# Mutational analysis of a minibinder against a Cellvibrionales DUF934 protein

The starting design was a 64-residue minibinder with three helices, set against a largely helical patch of a DUF934 domain-containing protein from Cellvibrionales. All structures and binding changes described here came from a computational model, and none was measured.

Target sequence: MPQVLKDNCVVNDDWITLEESSETLPSGDVLLSYDQWQGFSEQITRHDGSVGVIIDGNAEIEEIIEPLLKLPLIAINFPKFADGRGFSAARLLRERFNYTGEIRAVGGFIRDQLYLLSRCGFNAFKFADDTDLSESAKSLKDFSETYQVSVEQKNPLFRRR

Starting binder sequence: SPIAHFFRRVKEKVIEGEISIDDVYQLFDSVMENIDLFTKEEVEEIRLEMEKTLREILEYIRNQ

Here is the predicted structure of the unmutated complex.
Amino acid sequence: MPQVLKDNCVVNDDWITLEESSETLPSGDVLLSYDQWQGFSEQITRHDGSVGVIIDGNAEIEEIIEPLLKLPLIAINFPKFADGRGFSAARLLRERFNYTGEIRAVGGFIRDQLYLLSRCGFNAFKFADDTDLSESAKSLKDFSETYQVSVEQKNPLFRRR
Amino acid sequence: SPIAHFFRRVKEKVIEGEISIDDVYQLFDSVMENIDLFTKEEVEEIRLEMEKTLREILEYIRNQ
């Protein structure tokens, strides 16, 4: 069963990434490249599952994003972990466009980036290796609990008396 | 610290040949573009780790 880290939990990943050569959409929730999403526009209107789109972190987000905002999932591909343009893409979605759906990291990101990625607005992470998934879920939970303690310690002084 | 772990991995990836110093500059620029998402304490750690990491990478490159 493929799995994904979503909202700090390991869950089953029911999304089917469409192969490049496919001519039809399979049943269920499908994840399309941006080019596929454009090319399958007729089939998408008839599709009886959810549709999500993968965009590159280096894409011109403001030029392409508005028709994607209604989708329940936008995945951002990292060609390699050092390509930090995905940071700004997720942040733009959350802050300027008020996107509330799943923002999923895919591709070449590494587990050591999860804290920074989460801060930028990513809430889902699709790893290539299940070992990384388990360790990353544990690490994110530990980091979140640490920060919750720090925020609570910053309560107004009049309440600490 | 997740911040320290991230920067250590960046240096390791340079040493392993997976990314270049130019990749490091681009990645660090992206971090700085989003620096306002972090607390004052986190910003201080980011700046210190970034400086340390750049110094260590440049020293590694010089010794090659």

In the binder's first helix, Pro2 lay against target Tyr115 and Phe143, Phe6 against Asp112, Gln113 and Leu116, and Val10 and Lys13 against Phe81. In the second, Leu27 rested on target Ala82 and Phe87, while Asn34 hydrogen-bonded to Ser88 and Arg91. The following loop brought binder Leu37 and Phe38 to target Arg119. Salt bridges joined binder Arg9, Asp23, Asp36 and Glu42 to target Asp112, Lys80, Arg91 and Arg119, respectively.

Each candidate was made from, and compared with, the working design, meaning the best one up to that point.

## L27I

With L27I, predicted binding deteriorated sharply relative to the starting design. Binder Leu27, in the second helix, had rested on target Ala82 and Phe87, whereas the variant could not be placed reliably. Isoleucine is similarly hydrophobic but branches nearer the backbone, so shape may have mattered.

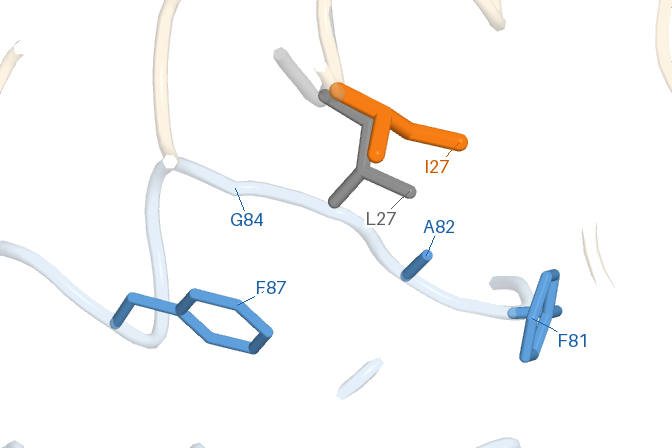
Close-up of L27I by target Phe81, Ala82 and Phe87, with the old side chain gray, the new one orange and target residues blue. The close-ups each come from a single predicted structure, whose polar contacts are dashed; the text follows the consensus of the predictions, so the two can differ.

## H5I+E33Q

H5I+E33Q was modeled and appeared to leave binding essentially unaffected. Ile5, in the binder's first helix, leaned on target Asp112, which histidine had only grazed. Gln33, in the second, remained as peripheral to target Ser88 and Arg91 as glutamate had been. Binder Ser30 lost its hydrogen bond to the backbone of target Gly84. The pair was not retained.

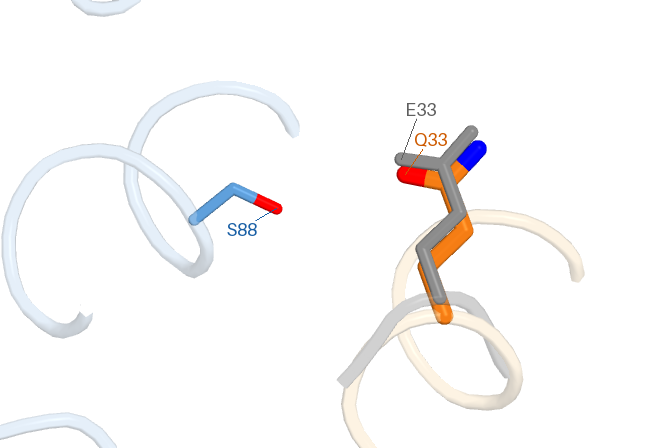
Close-up of E33Q with target Ser88.

## V31I+I35V

The V31I+I35V variant had stronger predicted binding than the working design and replaced it. In the binder's second helix, Val31 had scarcely reached target Phe87, while the longer Ile31 settled against its ring. Position 35 had no persistent target contact in either form. Binder Phe6 gained contact with target Phe81, and Phe38 with Leu116, although Ser30 lost its hydrogen bond to Gly84. Fuller hydrophobic packing at position 31 was a plausible cause, but neither mutation was tested alone.

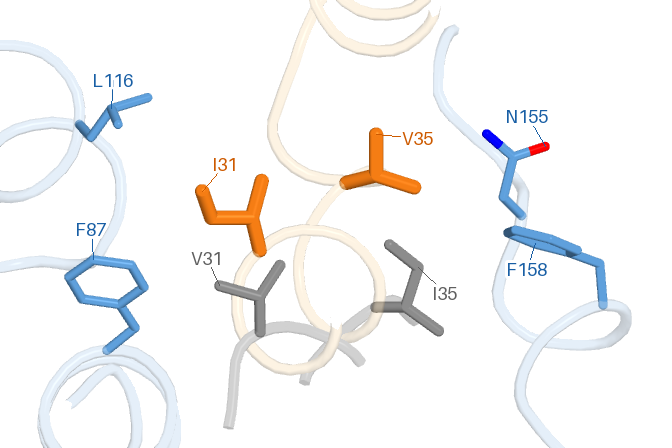
Close-up of V31I+I35V with target Phe87 and Leu116.

## N34A

For N34A, predicted binding remained about the same. Binder Asn34 had hydrogen-bonded to target Ser88 and Arg91; alanine instead set its methyl group against Phe87, and the binder shifted. Binder Phe38 reached target Cys120, while Leu27 left Phe87 and Leu37 lost its contact with Arg91 and its backbone hydrogen bond to Arg119. Gains and losses seemed to cancel, and the candidate was set aside.

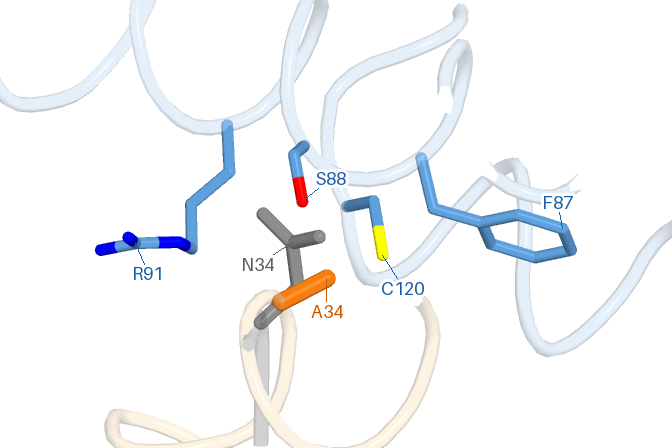
Close-up of N34A with target Phe87, Ser88 and Arg91, the old binder laid onto the new pose.

## L27S

Modeling L27S indicated severely impaired binding. The small, polar serine lost leucine's contact with target Phe87 and only brushed Ala82, and binder Ile19 also came away from Ala82. Together with L27I, this suggested that the site needed both the nonpolar bulk and the shape of leucine.

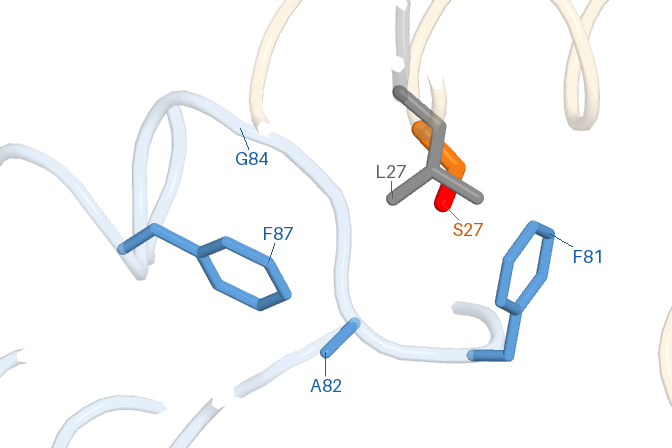
Close-up of L27S with target Phe81, Ala82 and Phe87.

## P2V+D23P+N34D

Predicted binding of the P2V+D23P+N34D variant was far weaker than that of the working design, and no dependable complex emerged. The original binder residues had all been engaged: Pro2 with target Tyr115, Asp23 with Lys80, and Asn34 with Ser88 and Arg91. Proline at position 23 removed a charge partner for Lys80 and may have disturbed the second helix, but the individual effects could not be separated.

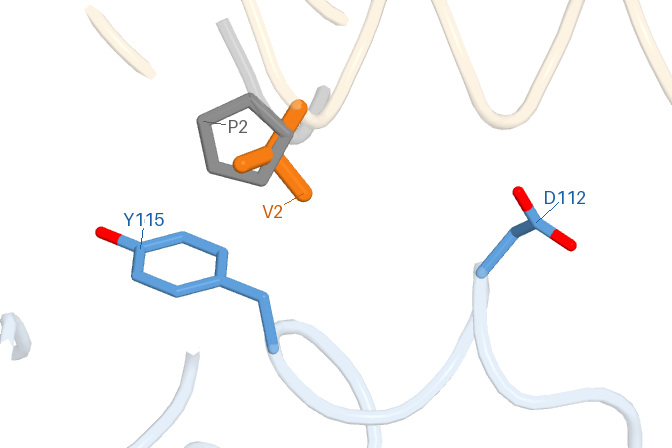
Close-up of P2V with target Asp112 and Tyr115, the variant laid onto the earlier design's pose.

## D23E+N34A+L37N

With D23E+N34A+L37N, predicted binding improved, and this candidate became the working design. Binder Glu23 preserved the salt bridge to target Lys80. Ala34 lay against target Phe87 and hydrogen-bonded to Arg91 through its backbone. In the loop, Asn37 gave up leucine's contacts with target Arg119 and Cys120 but hydrogen-bonded to Arg91 and Glu95, a pairing suited to an amide that both accepts and donates. Binder Phe38 gained target Cys120, while Phe6, Ile19 and Leu27 lost contact with Phe81, Ala82 and Phe87, respectively.

Because N34A alone had been neutral, the gain probably required at least one of the other mutations.

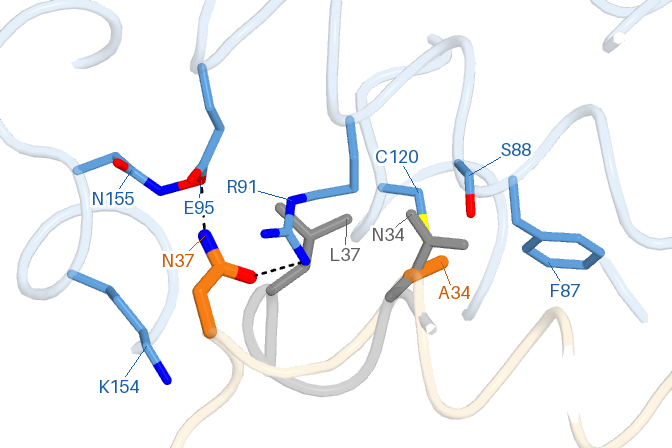
Close-up of L37N and N34A with target Phe87, Arg91 and Glu95, the old binder laid onto the new pose.

## F6Y+A34G+I46A

F6Y+A34G+I46A appeared in the model to impair binding greatly. Binder Tyr6 kept phenylalanine's contacts and added a hydrogen bond to target Gln113. Gly34 lost alanine's hold on target Phe87 and its backbone hydrogen bond to Arg91, although binder Glu33 formed one instead. Ala46, in the third helix, lost a marginal contact with target Leu116. Glycine's flexibility and the removal of nonpolar bulk could both have contributed, but no single cause was established.

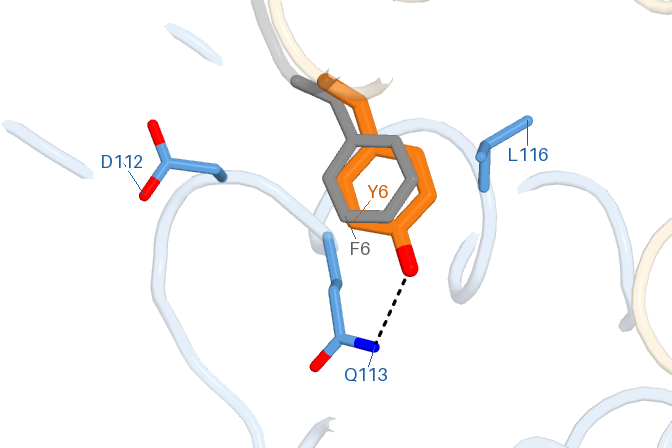
Close-up of F6Y with target Asp112, Gln113 and Leu116.

## L58N

The L58N variant had predicted binding on par with that of the working design and was not adopted. Neither residue at this third-helix position engaged the target consistently, which probably explained the tolerance.

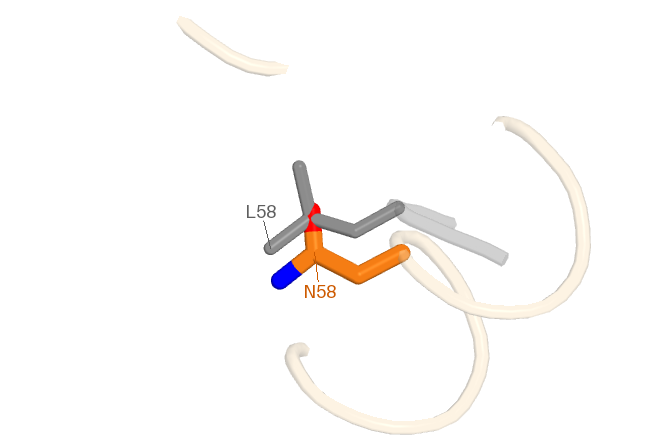
Close-up of L58N, with no target residue near enough to be drawn.

## A34Q

For A34Q, predicted binding fell steeply. Glutamine kept alanine's contact with target Phe87 and the backbone hydrogen bond to Arg91, and also pressed against Arg91 and Cys120. Binder Asn37 lost its hydrogen bond to target Glu95 and Phe38 left Cys120, while new contacts formed with Arg119, Leu116 and Tyr115. Since alanine and asparagine had both been accommodated, the longer glutamine may have crowded the site and displaced the neighboring loop.

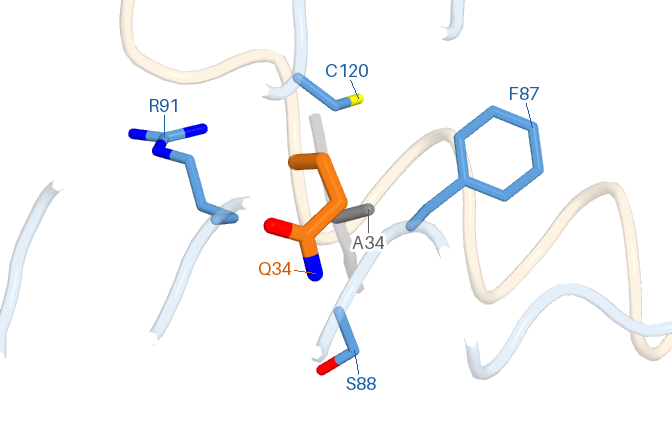
Close-up of A34Q with target Phe87, Arg91 and Cys120.

## H5R

H5R was modeled and appeared to enhance binding, so it was carried into the working design. Binder His5 had been lying against target Asp112 and hydrogen-bonding to it, whereas Arg5 made only glancing contact. Elsewhere, binder Phe6 and Val10 gained contact with target Phe81, and Glu23 with Ala82. A positive charge near an aspartate is generally favorable, but no salt bridge appeared, so the benefit may have come indirectly from better seating of the first helix.

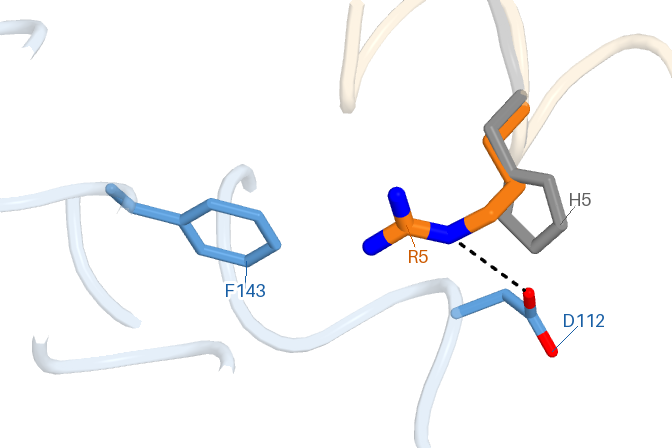
Close-up of H5R with target Asp112 and Phe143.

## I31Y+E33N

Predicted binding of the I31Y+E33N variant was much weaker than that of the working design. Binder Tyr31 retained isoleucine's contact with target Phe87, reached Leu116 and hydrogen-bonded to Gln113, while position 33 stayed at the margin of Ser88 and Arg91. These contacts did not account for the loss. The ring may have been too bulky for a site that accepted valine and isoleucine, though it was not tested alone.

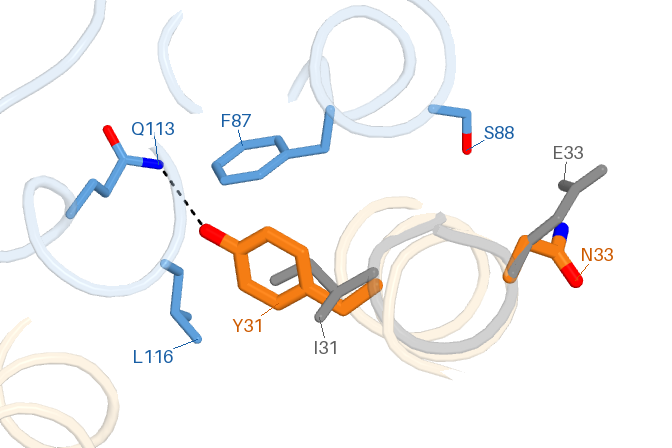
Close-up of I31Y+E33N with target Phe87, Ser88, Gln113 and Leu116.

## S30K+V35Y+F38Y

With S30K+V35Y+F38Y, predicted binding deteriorated markedly. Binder Lys30 kept serine's contact with target Gly84 and extended to Arg85, bringing positive charges together. Tyr35 lost valine's faint contacts with target Arg91 and Cys120, and Tyr38 stayed on Arg119 but exchanged Cys120 for Leu116. Despite new contacts elsewhere, binder Ala34 came off target Phe87 and Ser88, and Glu23 off Ala82. Repulsion or added bulk may have unseated the second helix.

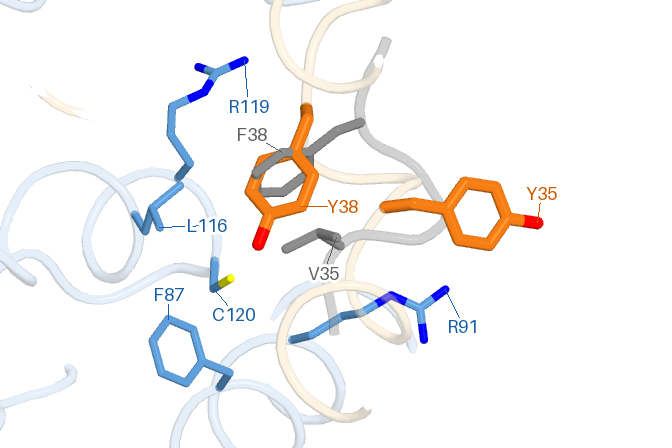
Close-up of F38Y and V35Y with target Arg91, Leu116, Arg119 and Cys120.

## N37D

Modeling N37D left binding about where it had been, and asparagine was kept. Binder Asp37 replaced the hydrogen bonds to target Arg91 and Glu95 with a salt bridge to Arg91, but sat near the similarly negative Glu95. Binder Phe38 gained contact with Arg91, while Asp36 lost its salt bridge and Ala34 its backbone hydrogen bond to that residue. In effect, Arg91 seemed only to have changed partners.

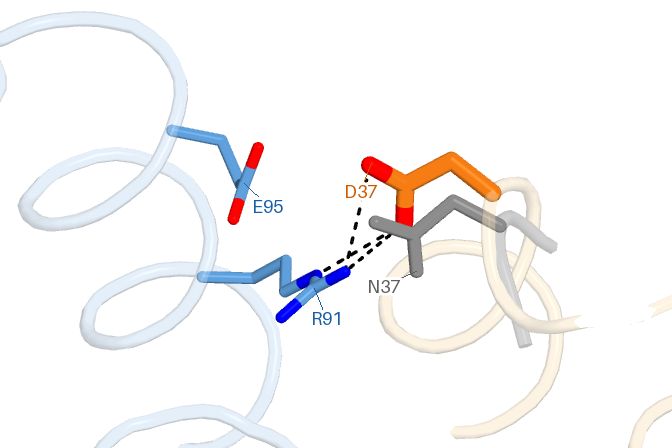
Close-up of N37D with target Arg91 and Glu95.

## E33L

The E33L variant matched the working design in predicted binding and was not retained. Like glutamate and glutamine before it, leucine only skirted target Ser88 and Arg91, suggesting that side-chain chemistry mattered little at this edge.

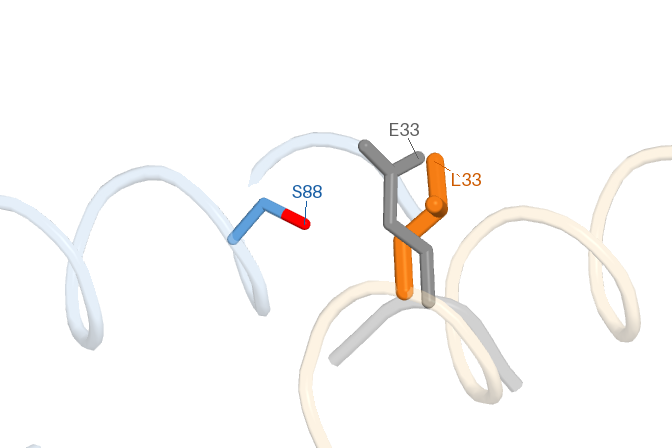
Close-up of E33L with target Ser88.

## V10P

For V10P, predicted binding declined. Binder Pro10 still met target Phe81, as valine had, and Phe38 gained contact with Leu116, so the contacts offered no explanation. Proline lacks a backbone amide hydrogen and may have strained the first helix.

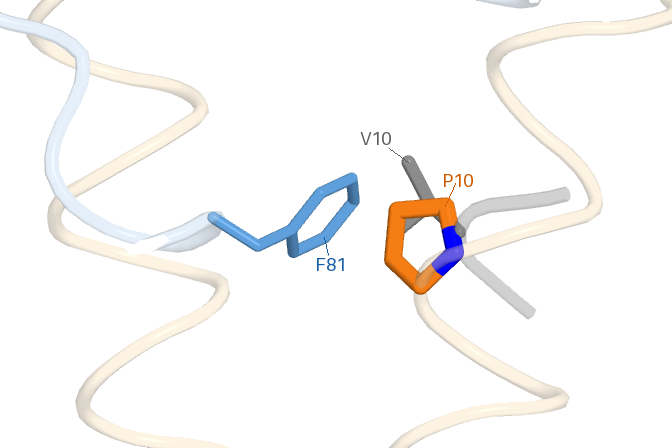
Close-up of V10P with target Phe81.

## I19V

I19V appeared in the model to have little effect on binding and was not adopted. In the binder's first loop, valine kept isoleucine's contact with target Phe81 and added one with Ala82. Either branched hydrophobic residue evidently served.

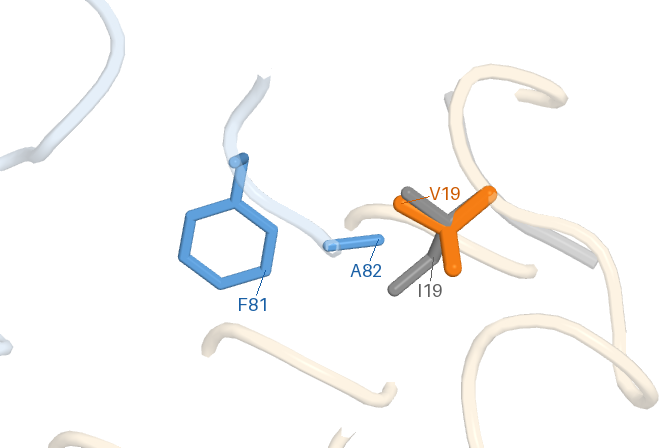
Close-up of I19V with target Phe81 and Ala82.

## Final design

The best design overall carried H5R+D23E+V31I+N34A+I35V+L37N. Its predicted binding was far better than that of the starting design, and its interface was modeled with confidence.

Final binder sequence: SPIARFFRRVKEKVIEGEISIDEVYQLFDSIMEAVDNFTKEEVEEIRLEMEKTLREILEYIRNQ

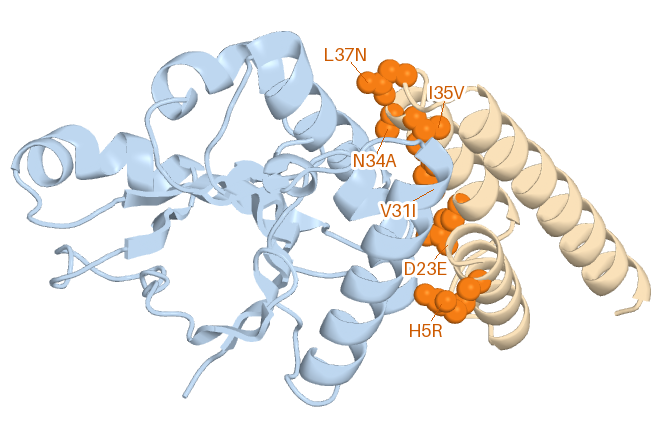
The whole final complex, with the target pale blue, the binder pale orange and side chains that differ from the start shown as orange spheres.

## Target preferences

The predictions favored closely fitted nonpolar side chains around target Phe81, Ala82 and Phe87: binder Phe6, Val10, isoleucine or valine at position 19, Leu27, Ile31 and Ala34. Leu27 tolerated neither replacement tried, and position 34 accepted alanine or asparagine but not glutamine. Binder Phe38 extended this packing to target Arg119 and Cys120.

Around that core, the favored design offered acidic partners to basic target residues: Glu23 to Lys80, Asp36 to Arg91 and Glu42 to Arg119. Binder Asn37 linked target Arg91 and Glu95, although aspartate fared about as well. Arginine was preferred to histidine at binder position 5 despite little direct contact, while positions 33 and 58 accepted changes of polarity.

The predictions argued against proline within the contacting helices. With less certainty, because the mutations came in groups, they also disfavored glycine at binder position 34, lysine at 30 near target Arg85, and tyrosine at 6, 31, 35 or 38. Added contacts or hydrogen bonds did not by themselves signal better predicted binding.